A cysteine near the end of the chain sits among the helical residues of this binding site, which mixes hydrophobic side chains with charged ones. The target is an AraC-type DNA-binding protein from Fodinibius, and the binder is a nanobody.

Target sequence: MNKQRQLASIGEALSILQDEVCHIITVQYWAQAVGYECSKKFSNVFRNEFGKRPQPVLISFRTRKAIALVRKSNLSNYEIAQKLKLRNEKGLYQFVKEQTGHSPTAIQNMVASDYQRLQKRLCNKISE

Starting nanobody: EVQLVESGGGLVQAGGSLRLSCVASGITSLSPLTAWYRQPPGNERDWVATIWDDGLSYADSVKGRFTVSRDNAKNTLYLQMNSLEPEDTATYYCWDFEFDIWGQGTLVTVSS

Predicted starting complex, target first:
Amino acid sequence: MNKQRQLASIGEALSILQDEVCHIITVQYWAQAVGYECSKKFSNVFRNEFGKRPQPVLISFRTRKAIALVRKSNLSNYEIAQKLKLRNEKGLYQFVKEQTGHSPTAIQNMVASDYQRLQKRLCNKISE
Amino acid sequence: EVQLVESGGGLVQAGGSLRLSCVASGITSLSPLTAWYRQPPGNERDWVATIWDDGLSYADSVKGRFTVSRDNAKNTLYLQMNSLEPEDTATYYCWDFEFDIWGQGTLVTVSS
């Protein structure tokens, strides 16, 4: 769900992403949601303020949302894919498998300690 | 069951200082990414600061006055607030990005 916004400071980028993680699927959408017309300028300012590239941050937030929905929701994989604006159930499988090394089913069945470790690993990917 | 509990709020005069704490339980170590937010009475929640694995970021309105830190041995995040102004009056929340959970909040009231 994309809302028109006044130009926000770059510091609001993380809260905007958290609030709209299902709708902000690209760095271009993220830049627009924060109020930047140019994604290159957004990325430069983001990096200067946070010391991070926006793409890995975006992917980590989307991955974390995906695995949370797989593990904790009553939604089908089709419904999760629709919520995350992925093409279909296969798209969800490919996304989750690529980003985590695990299938959605494996994540659903993971013991809690392994799931917590996966979540921490996703955060560490942001530093790359 | 991961839980975050904020504490340290209270009434303070303008120009004063407070240190907020956020204690995490149900995890073996703090997440590398955490944040502080605040919600002024009757207003939207605002970002305050983010703790990254390798750095810190602050909202412009608090730079130079607020400092975030953490103590990994205690699974505790801190927000040191100095030179407080009435505009800093809000309920302060910590948030853990890795587990997608919020604390209950602690109220800070800054009087003139």
């Amino acid at each position: 769900m994309n809302k028109q916004r006044q130009l926000a400071s770059i510091g609001e980028a993380l809260s905007i992403l958290q609030d709209e993680v299902c709708h902000i699927i690209t760095v271009q959408y993220w830049a627009q949601a924060v109020g930047y017309e140019c994604s290159k300028k957004f990325s430069n300012v983001f990096r200067n303020e946070f010391g991070k590239r926006p793409q890995p941050v975006l992917i980590s937030f989307r991955t974390r949302k995906a695995i949370a929905l797989v593990r904790k929701s009553n939604l089908s994989n089709y419904e999760i894919a629709q919520k995350l604006k992925l093409r279909n159930e296969k798209g969800l499988y490919q996304f989750v498998k690529e980003q985590t090394g695990h299938s959605p089913t494996a994540i659903q069945n993971m013991v809690a300690s392994d799931y917590q470790r996966l979540q921490k690993r996703l955060c560490n990917k942001i530093s790359e | 069951e991961v839980q975050l509990v904020e504490s340290g709020g209270g009434l303070v005069q303008a120009g004063g200082s407070l240190r907020l704490s956020c204690v995490a339980s149900g995890i073996t170590s703090l997440s590398p990414l955490t944040a502080w937010y605040r919600q002024p009475p009757g207003n939207e929640r605002d970002w305050v600061a983010t703790i990254w694995d390798d750095g810190l970021s602050y909202a412009d309105s608090v730079k130079g006055r607020f400092t975030v830190s953490r103590d990994n041995a205690k699974n505790t995040l801190y927000l040191q607030m100095n030179s407080l102004e009435p505009e800093d009056t809000a309920t302060y929340y910590c948030w853990d990005f890795e587990f997608d959970i919020w604390g209950q909040g602690t109220l800070v009231t800054v009087s003139s």

All structures and binding effects here are computed by a model, not measured. Numbering is sequential along each chain and follows no antibody scheme. Each variant is made from the incumbent, the best design so far.

We begin with P32K, replacing a CDR1 proline that rests against the target's K120 and C123. It is predicted to improve binding greatly and becomes the incumbent. The lysine lies against target S127, while the salt bridge to target K52 passes from binder D54 to D53. Removing the rigid proline may let the loops settle differently.

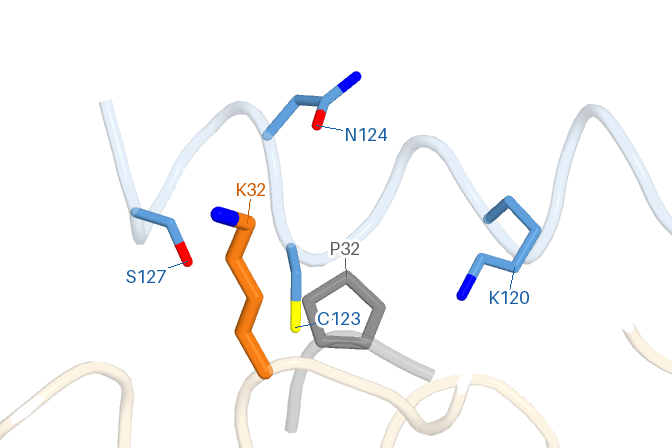
P32K, with the old side chain gray, the new one orange, and target K120, C123, N124 and S127 blue. Each close-up shows one of several predicted models, with close polar atoms joined by dashes; a bond that most other predictions lack is treated as absent in the text.

G26T replaces a CDR1 glycine that only grazes target Q116. The replacement is predicted to be harmful. Threonine finds no lasting partner, so the cost may lie in losing glycine's backbone freedom.

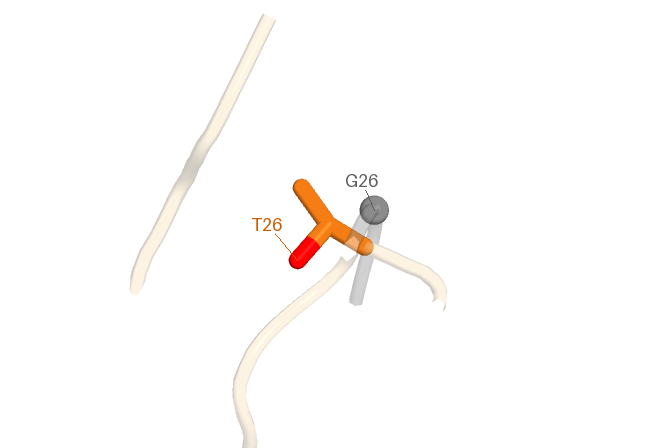
G26T, with no target residue near enough to draw.

S29R+F99Y alters a CDR1 serine hydrogen-bonded to target K120 and a CDR3 phenylalanine lying against Q116, Q119 and K120. The pair is predicted to impair binding severely. Arginine brings a positive charge close to K120 in place of the hydrogen bonds, and tyrosine loses contact with that lysine. Repulsion is a plausible cause, though neither replacement is tested alone.

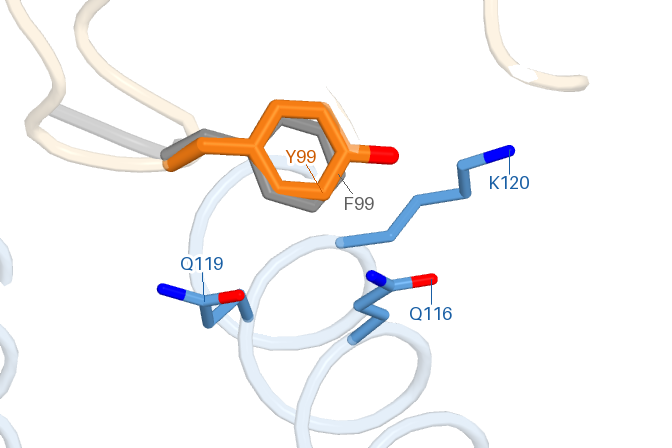
F99Y beside target Q116, Q119 and K120.

G55R changes a CDR2 glycine with no stable target contact. It is predicted to be harmless, and the incumbent stays. Arginine hydrogen-bonds to the backbone of target N48 and leans on E49 and F50, so added contacts need not bring a gain.

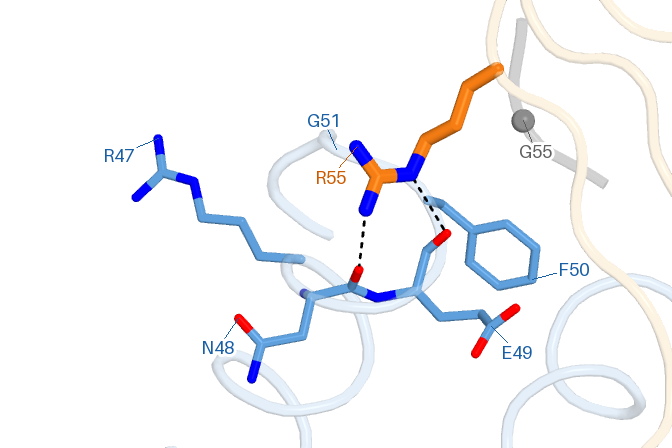
G55R beside target R47, N48, E49, F50 and G51.

W52F+G55R pairs that arginine with a change to the CDR2 tryptophan nestled among target L14, F46, F50, K52, V57 and I126. This variant is predicted to improve binding, and both replacements carry forward. Phenylalanine keeps all those neighbors except F46, while R55 bonds to the target backbone at N48 and E49. Since G55R alone is neutral, the smaller ring probably fits better, by itself or in concert with the arginine.

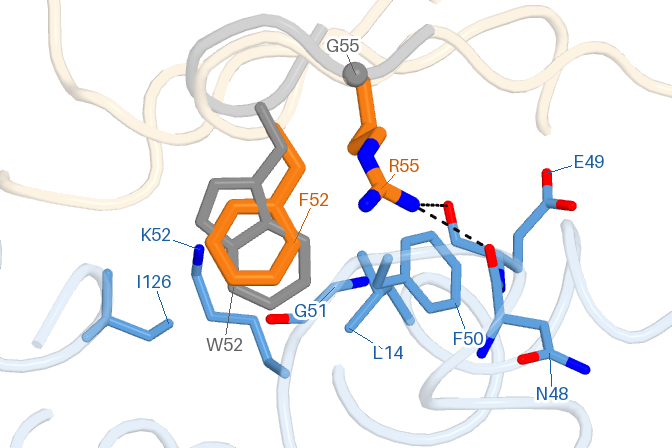
W52F+G55R among target L14, N48, E49, F50, G51, K52 and I126.

F52N puts a small amide in place of the ring touching target L14, F50, K52, V57 and I126. It is predicted to be very harmful. The model cannot place this nanobody reliably, but asparagine presumably covers such a hydrophobic patch poorly.

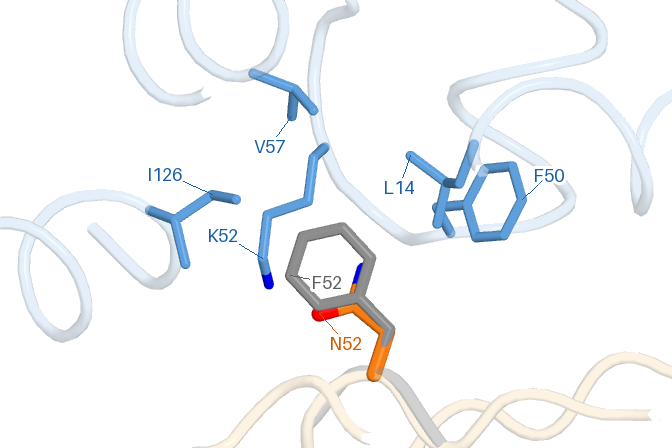
F52N laid onto the earlier design's pose, with target L14, F50, K52, V57 and I126.

K32T revisits the CDR1 lysine, now only brushing target C123, N124 and S127. Binding is predicted to stay about the same, and lysine is retained. Threonine touches C123 and hydrogen-bonds to S127. That such different residues serve equally suggests the earlier gain comes from removing proline.

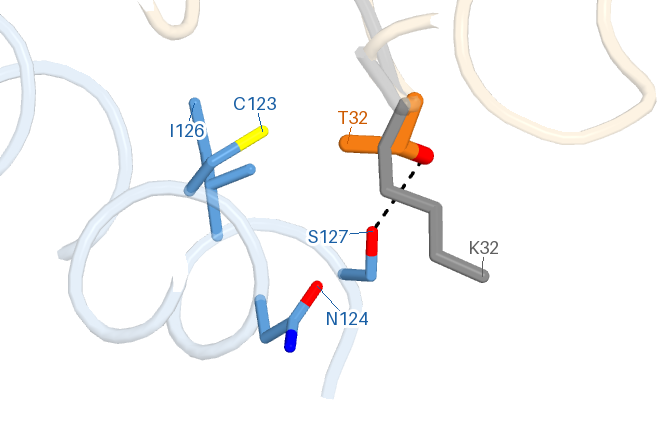
K32T beside target C123, N124, I126 and S127.

In CDR3, W95Q+E98D changes a tryptophan lying against target Q18 and F61, and a glutamate that touches Q119 and C123 and forms a salt bridge with K120. Together they are predicted to be harmless, without displacing the incumbent. Aspartate preserves the bridge, and glutamine gains a hydrogen bond to Q18 as binder D100 loses its own, perhaps an even exchange.

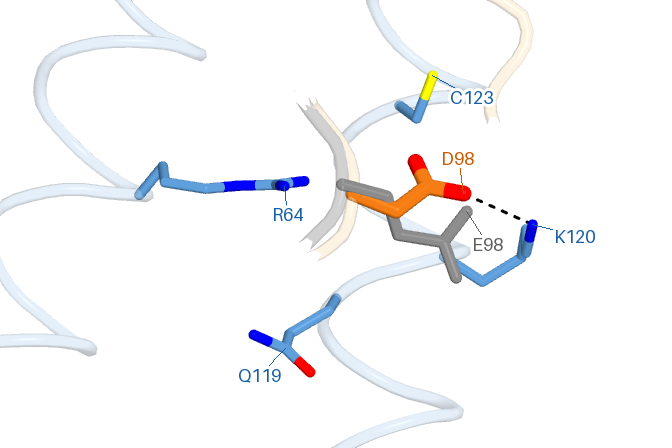
E98D beside target R64, Q119, K120 and C123.

S31M+D100E replaces a CDR1 serine grazing target C123 and a CDR3 aspartate that bonds to Q18 and touches R64. Little change in binding is predicted, so neither is kept. Methionine has no firm partner, and glutamate makes only glancing contacts. Gains elsewhere, including a hydrogen bond from binder Y37 to target S15, may compensate.

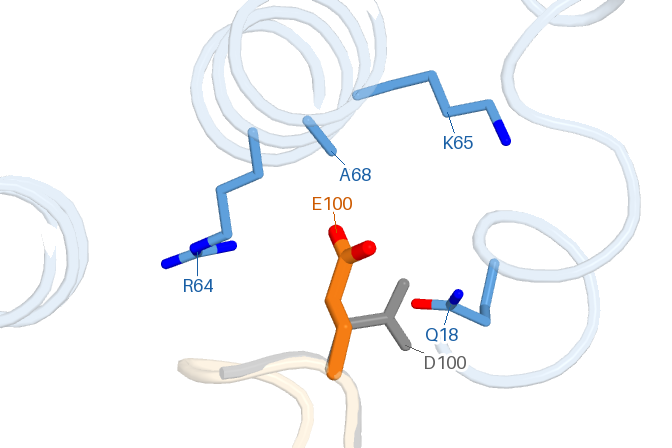
D100E beside target Q18, R64, K65 and A68.

S57T+F97I alters a CDR2 serine hydrogen-bonded to target E49 and a CDR3 phenylalanine surrounded by S60, F61, R64, C123 and I126. The combination is predicted to impair binding sharply. Threonine loses the E49 bond, and isoleucine retains only F61 and a backbone hydrogen bond to R64. Either loss could contribute.

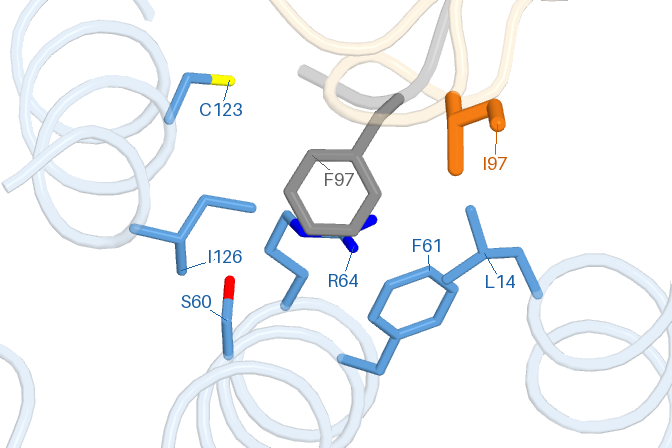
F97I among target L14, S60, F61, R64, C123 and I126.

T50A trims a CDR2 threonine in faint contact with target L14. It is predicted to be harmful. Alanine makes no lasting contact, but so small a loss explains little; threonine may help support its own loop.

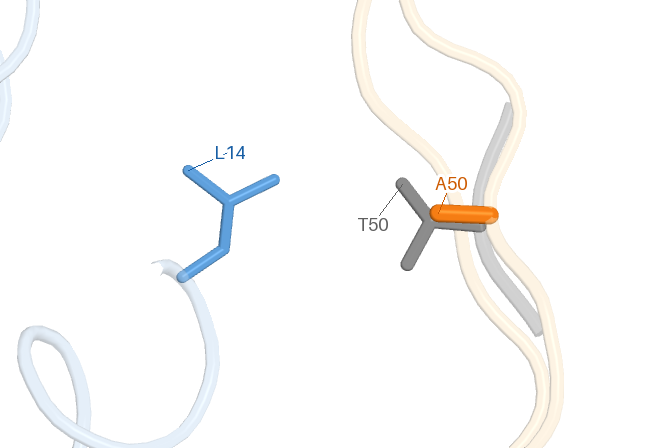
T50A beside target L14.

W95L puts leucine where the CDR3 tryptophan meets target Q18 and F61. Here the prediction is impaired binding. Leucine keeps only Q18, and binder F97 loses its contacts with target S60, R64 and C123. Glutamine is tolerated here alongside E98D, so leucine's problem may be that it offers neither a broad ring nor a hydrogen bond.

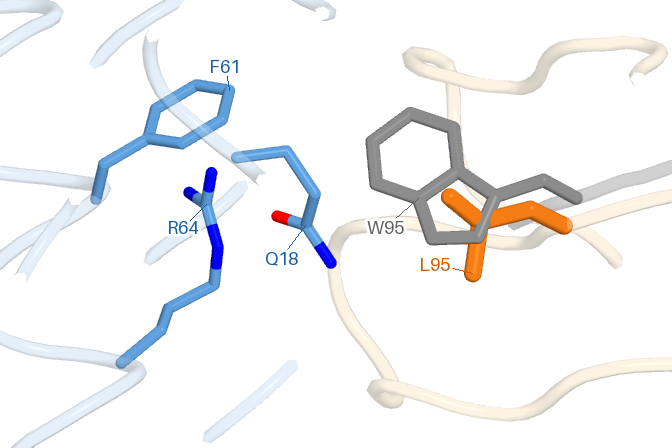
W95L beside target Q18, F61 and R64.

F97M exchanges the ring amid target S60, F61, R64, C123 and I126 for a flexible chain. This is predicted to impair binding. Methionine holds on to F61 alone and loses the backbone bond to R64, suggesting that hydrophobicity without the ring's shape is insufficient.

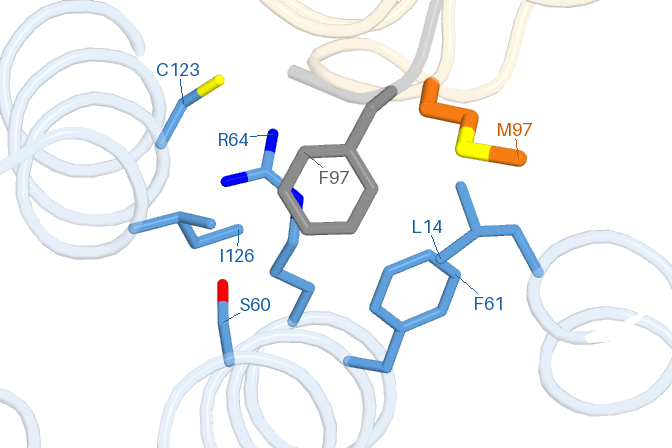
F97M among target L14, S60, F61, R64, C123 and I126.

F97Q places a polar amide in the same pocket around target F61 and R64. The effect is predicted to be very harmful. Glutamine touches both and hydrogen-bonds to R64, but gives up S60, C123 and I126. A polar bond apparently cannot repay the lost packing.

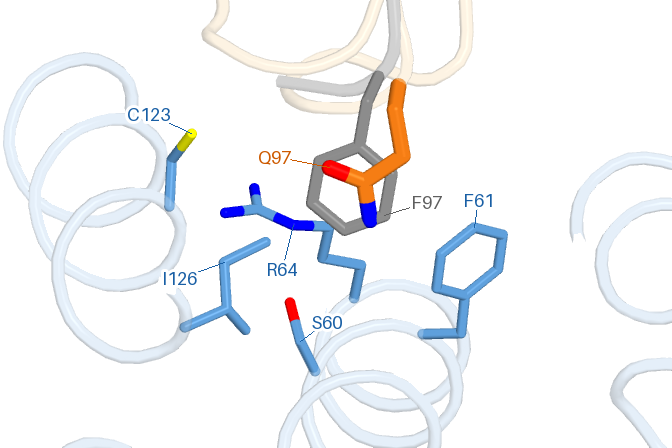
F97Q among target S60, F61, R64, C123 and I126.

F99L replaces the CDR3 ring resting on target Q116 and Q119. It is predicted to be harmless, leaving the incumbent in place. Those contacts give way to a backbone hydrogen bond with target R64, so this ring seems dispensable.

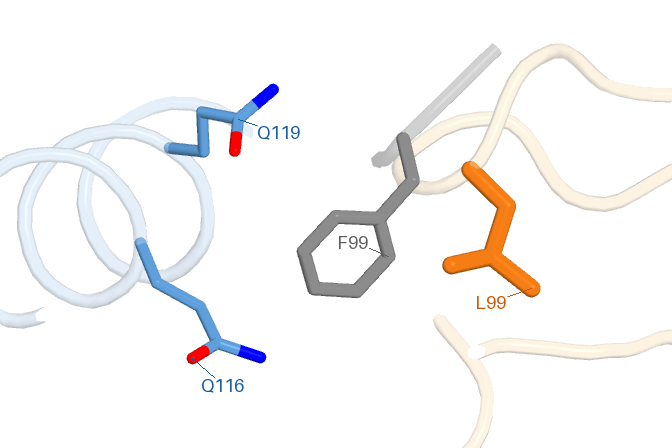
F99L beside target Q116 and Q119.

S31M+F97V changes the serine near target C123 and the phenylalanine that spans from F61 to I126. Binding is predicted to be greatly impaired. Methionine finds no partner, and valine keeps just F61 and the backbone bond to R64. The nanobody shifts, and its F52 loses target L14. Given the other results at position 97, valine is the likelier cause.

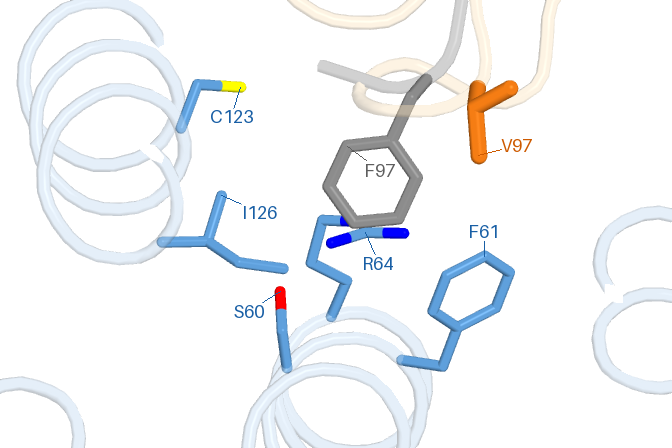
F97V among target S60, F61, R64, C123 and I126.

L56T replaces a CDR2 leucine that skims target E49. It is predicted to be helpful and joins the incumbent. Threonine's contact is just as faint, but binder F97 now reaches target L122, and binder F99 reaches K120. Local contacts do not explain the gain, which may be indirect.

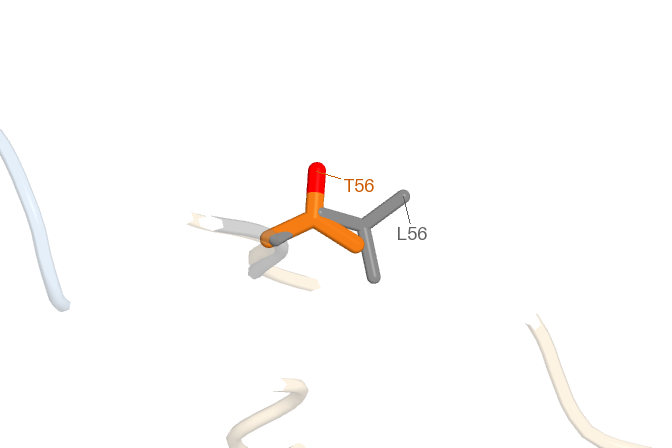
L56T, with no target residue near enough to draw.

In CDR2, D53L+S57A replaces an aspartate that forms a salt bridge with target K52 and bonds to S127, along with the serine bonded to E49. The pair is predicted to impair binding. Leucine lies against K52 and S127, and alanine against target G11 and F50. Simple packing seems a poor substitute for the polar bonds, though the blame cannot be divided.

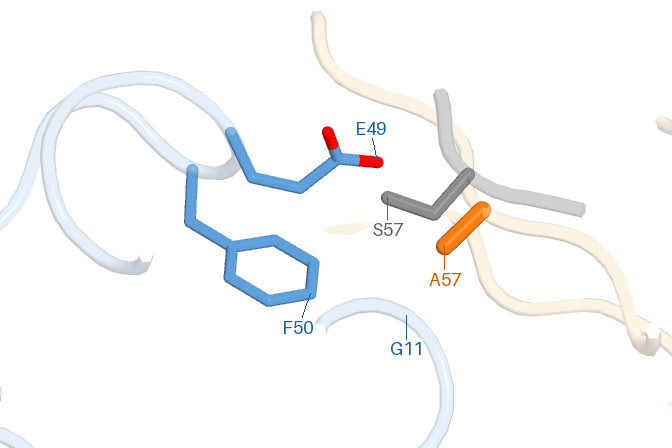
S57A beside target G11, E49 and F50.

K32R+D53V changes the lysine now touching target C123 and the aspartate paired with K52 and S127. This variant is predicted to be harmless but is not adopted. Both new side chains rest against S127. The salt bridge to K52 therefore looks expendable, unless arginine offsets its loss.

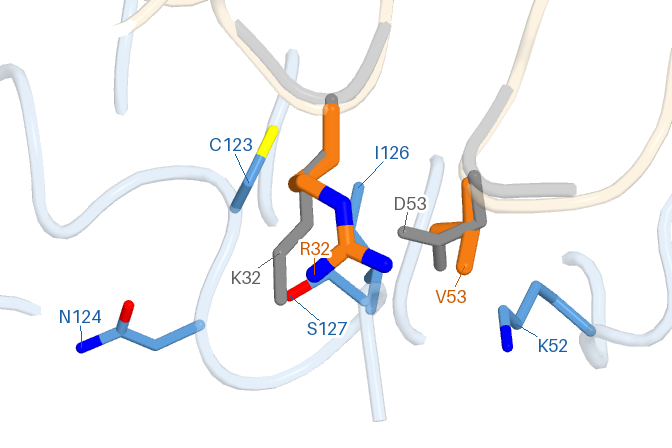
K32R+D53V beside target K52, C123, N124, I126 and S127.

The best design overall carries P32K+W52F+G55R+L56T. Its interface is modelled with confidence, and it is predicted to bind far better than the starting nanobody.

Final sequence: EVQLVESGGGLVQAGGSLRLSCVASGITSLSKLTAWYRQPPGNERDWVATIFDDRTSYADSVKGRFTVSRDNAKNTLYLQMNSLEPEDTATYYCWDFEFDIWGQGTLVTVSS

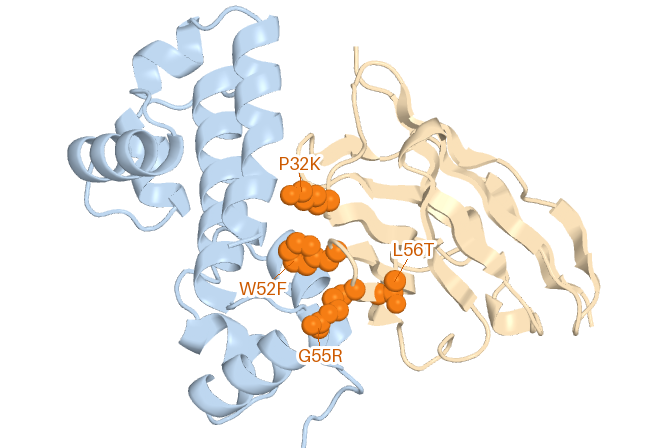
The final complex, with the target pale blue, the binder pale orange, and side chains that differ from the start as orange spheres.

Against this target, the predictions favor two phenylalanine anchors. Binder F52 covers the patch of target L14, F50, V57 and I126, while binder F97 sits among target F61, R64, L122, C123 and I126. Around them, the favored design keeps polar partners: binder S29 and an acid at 98 for target K120, binder S57 for target E49, and binder R55 for the nearby backbone. Position 95 appears to want tryptophan or a hydrogen-bonding partner for target Q18.

The predictions also prefer threonine at binder position 56 and a residue other than proline at 32, and they favor keeping binder G26 and T50 despite their scant contacts. Positions 31, 53, 99 and 100 allow some latitude. The changes they disfavor most are a small polar residue at 52, loss of the ring at 97 and, more tentatively, a positive charge facing the target's K120.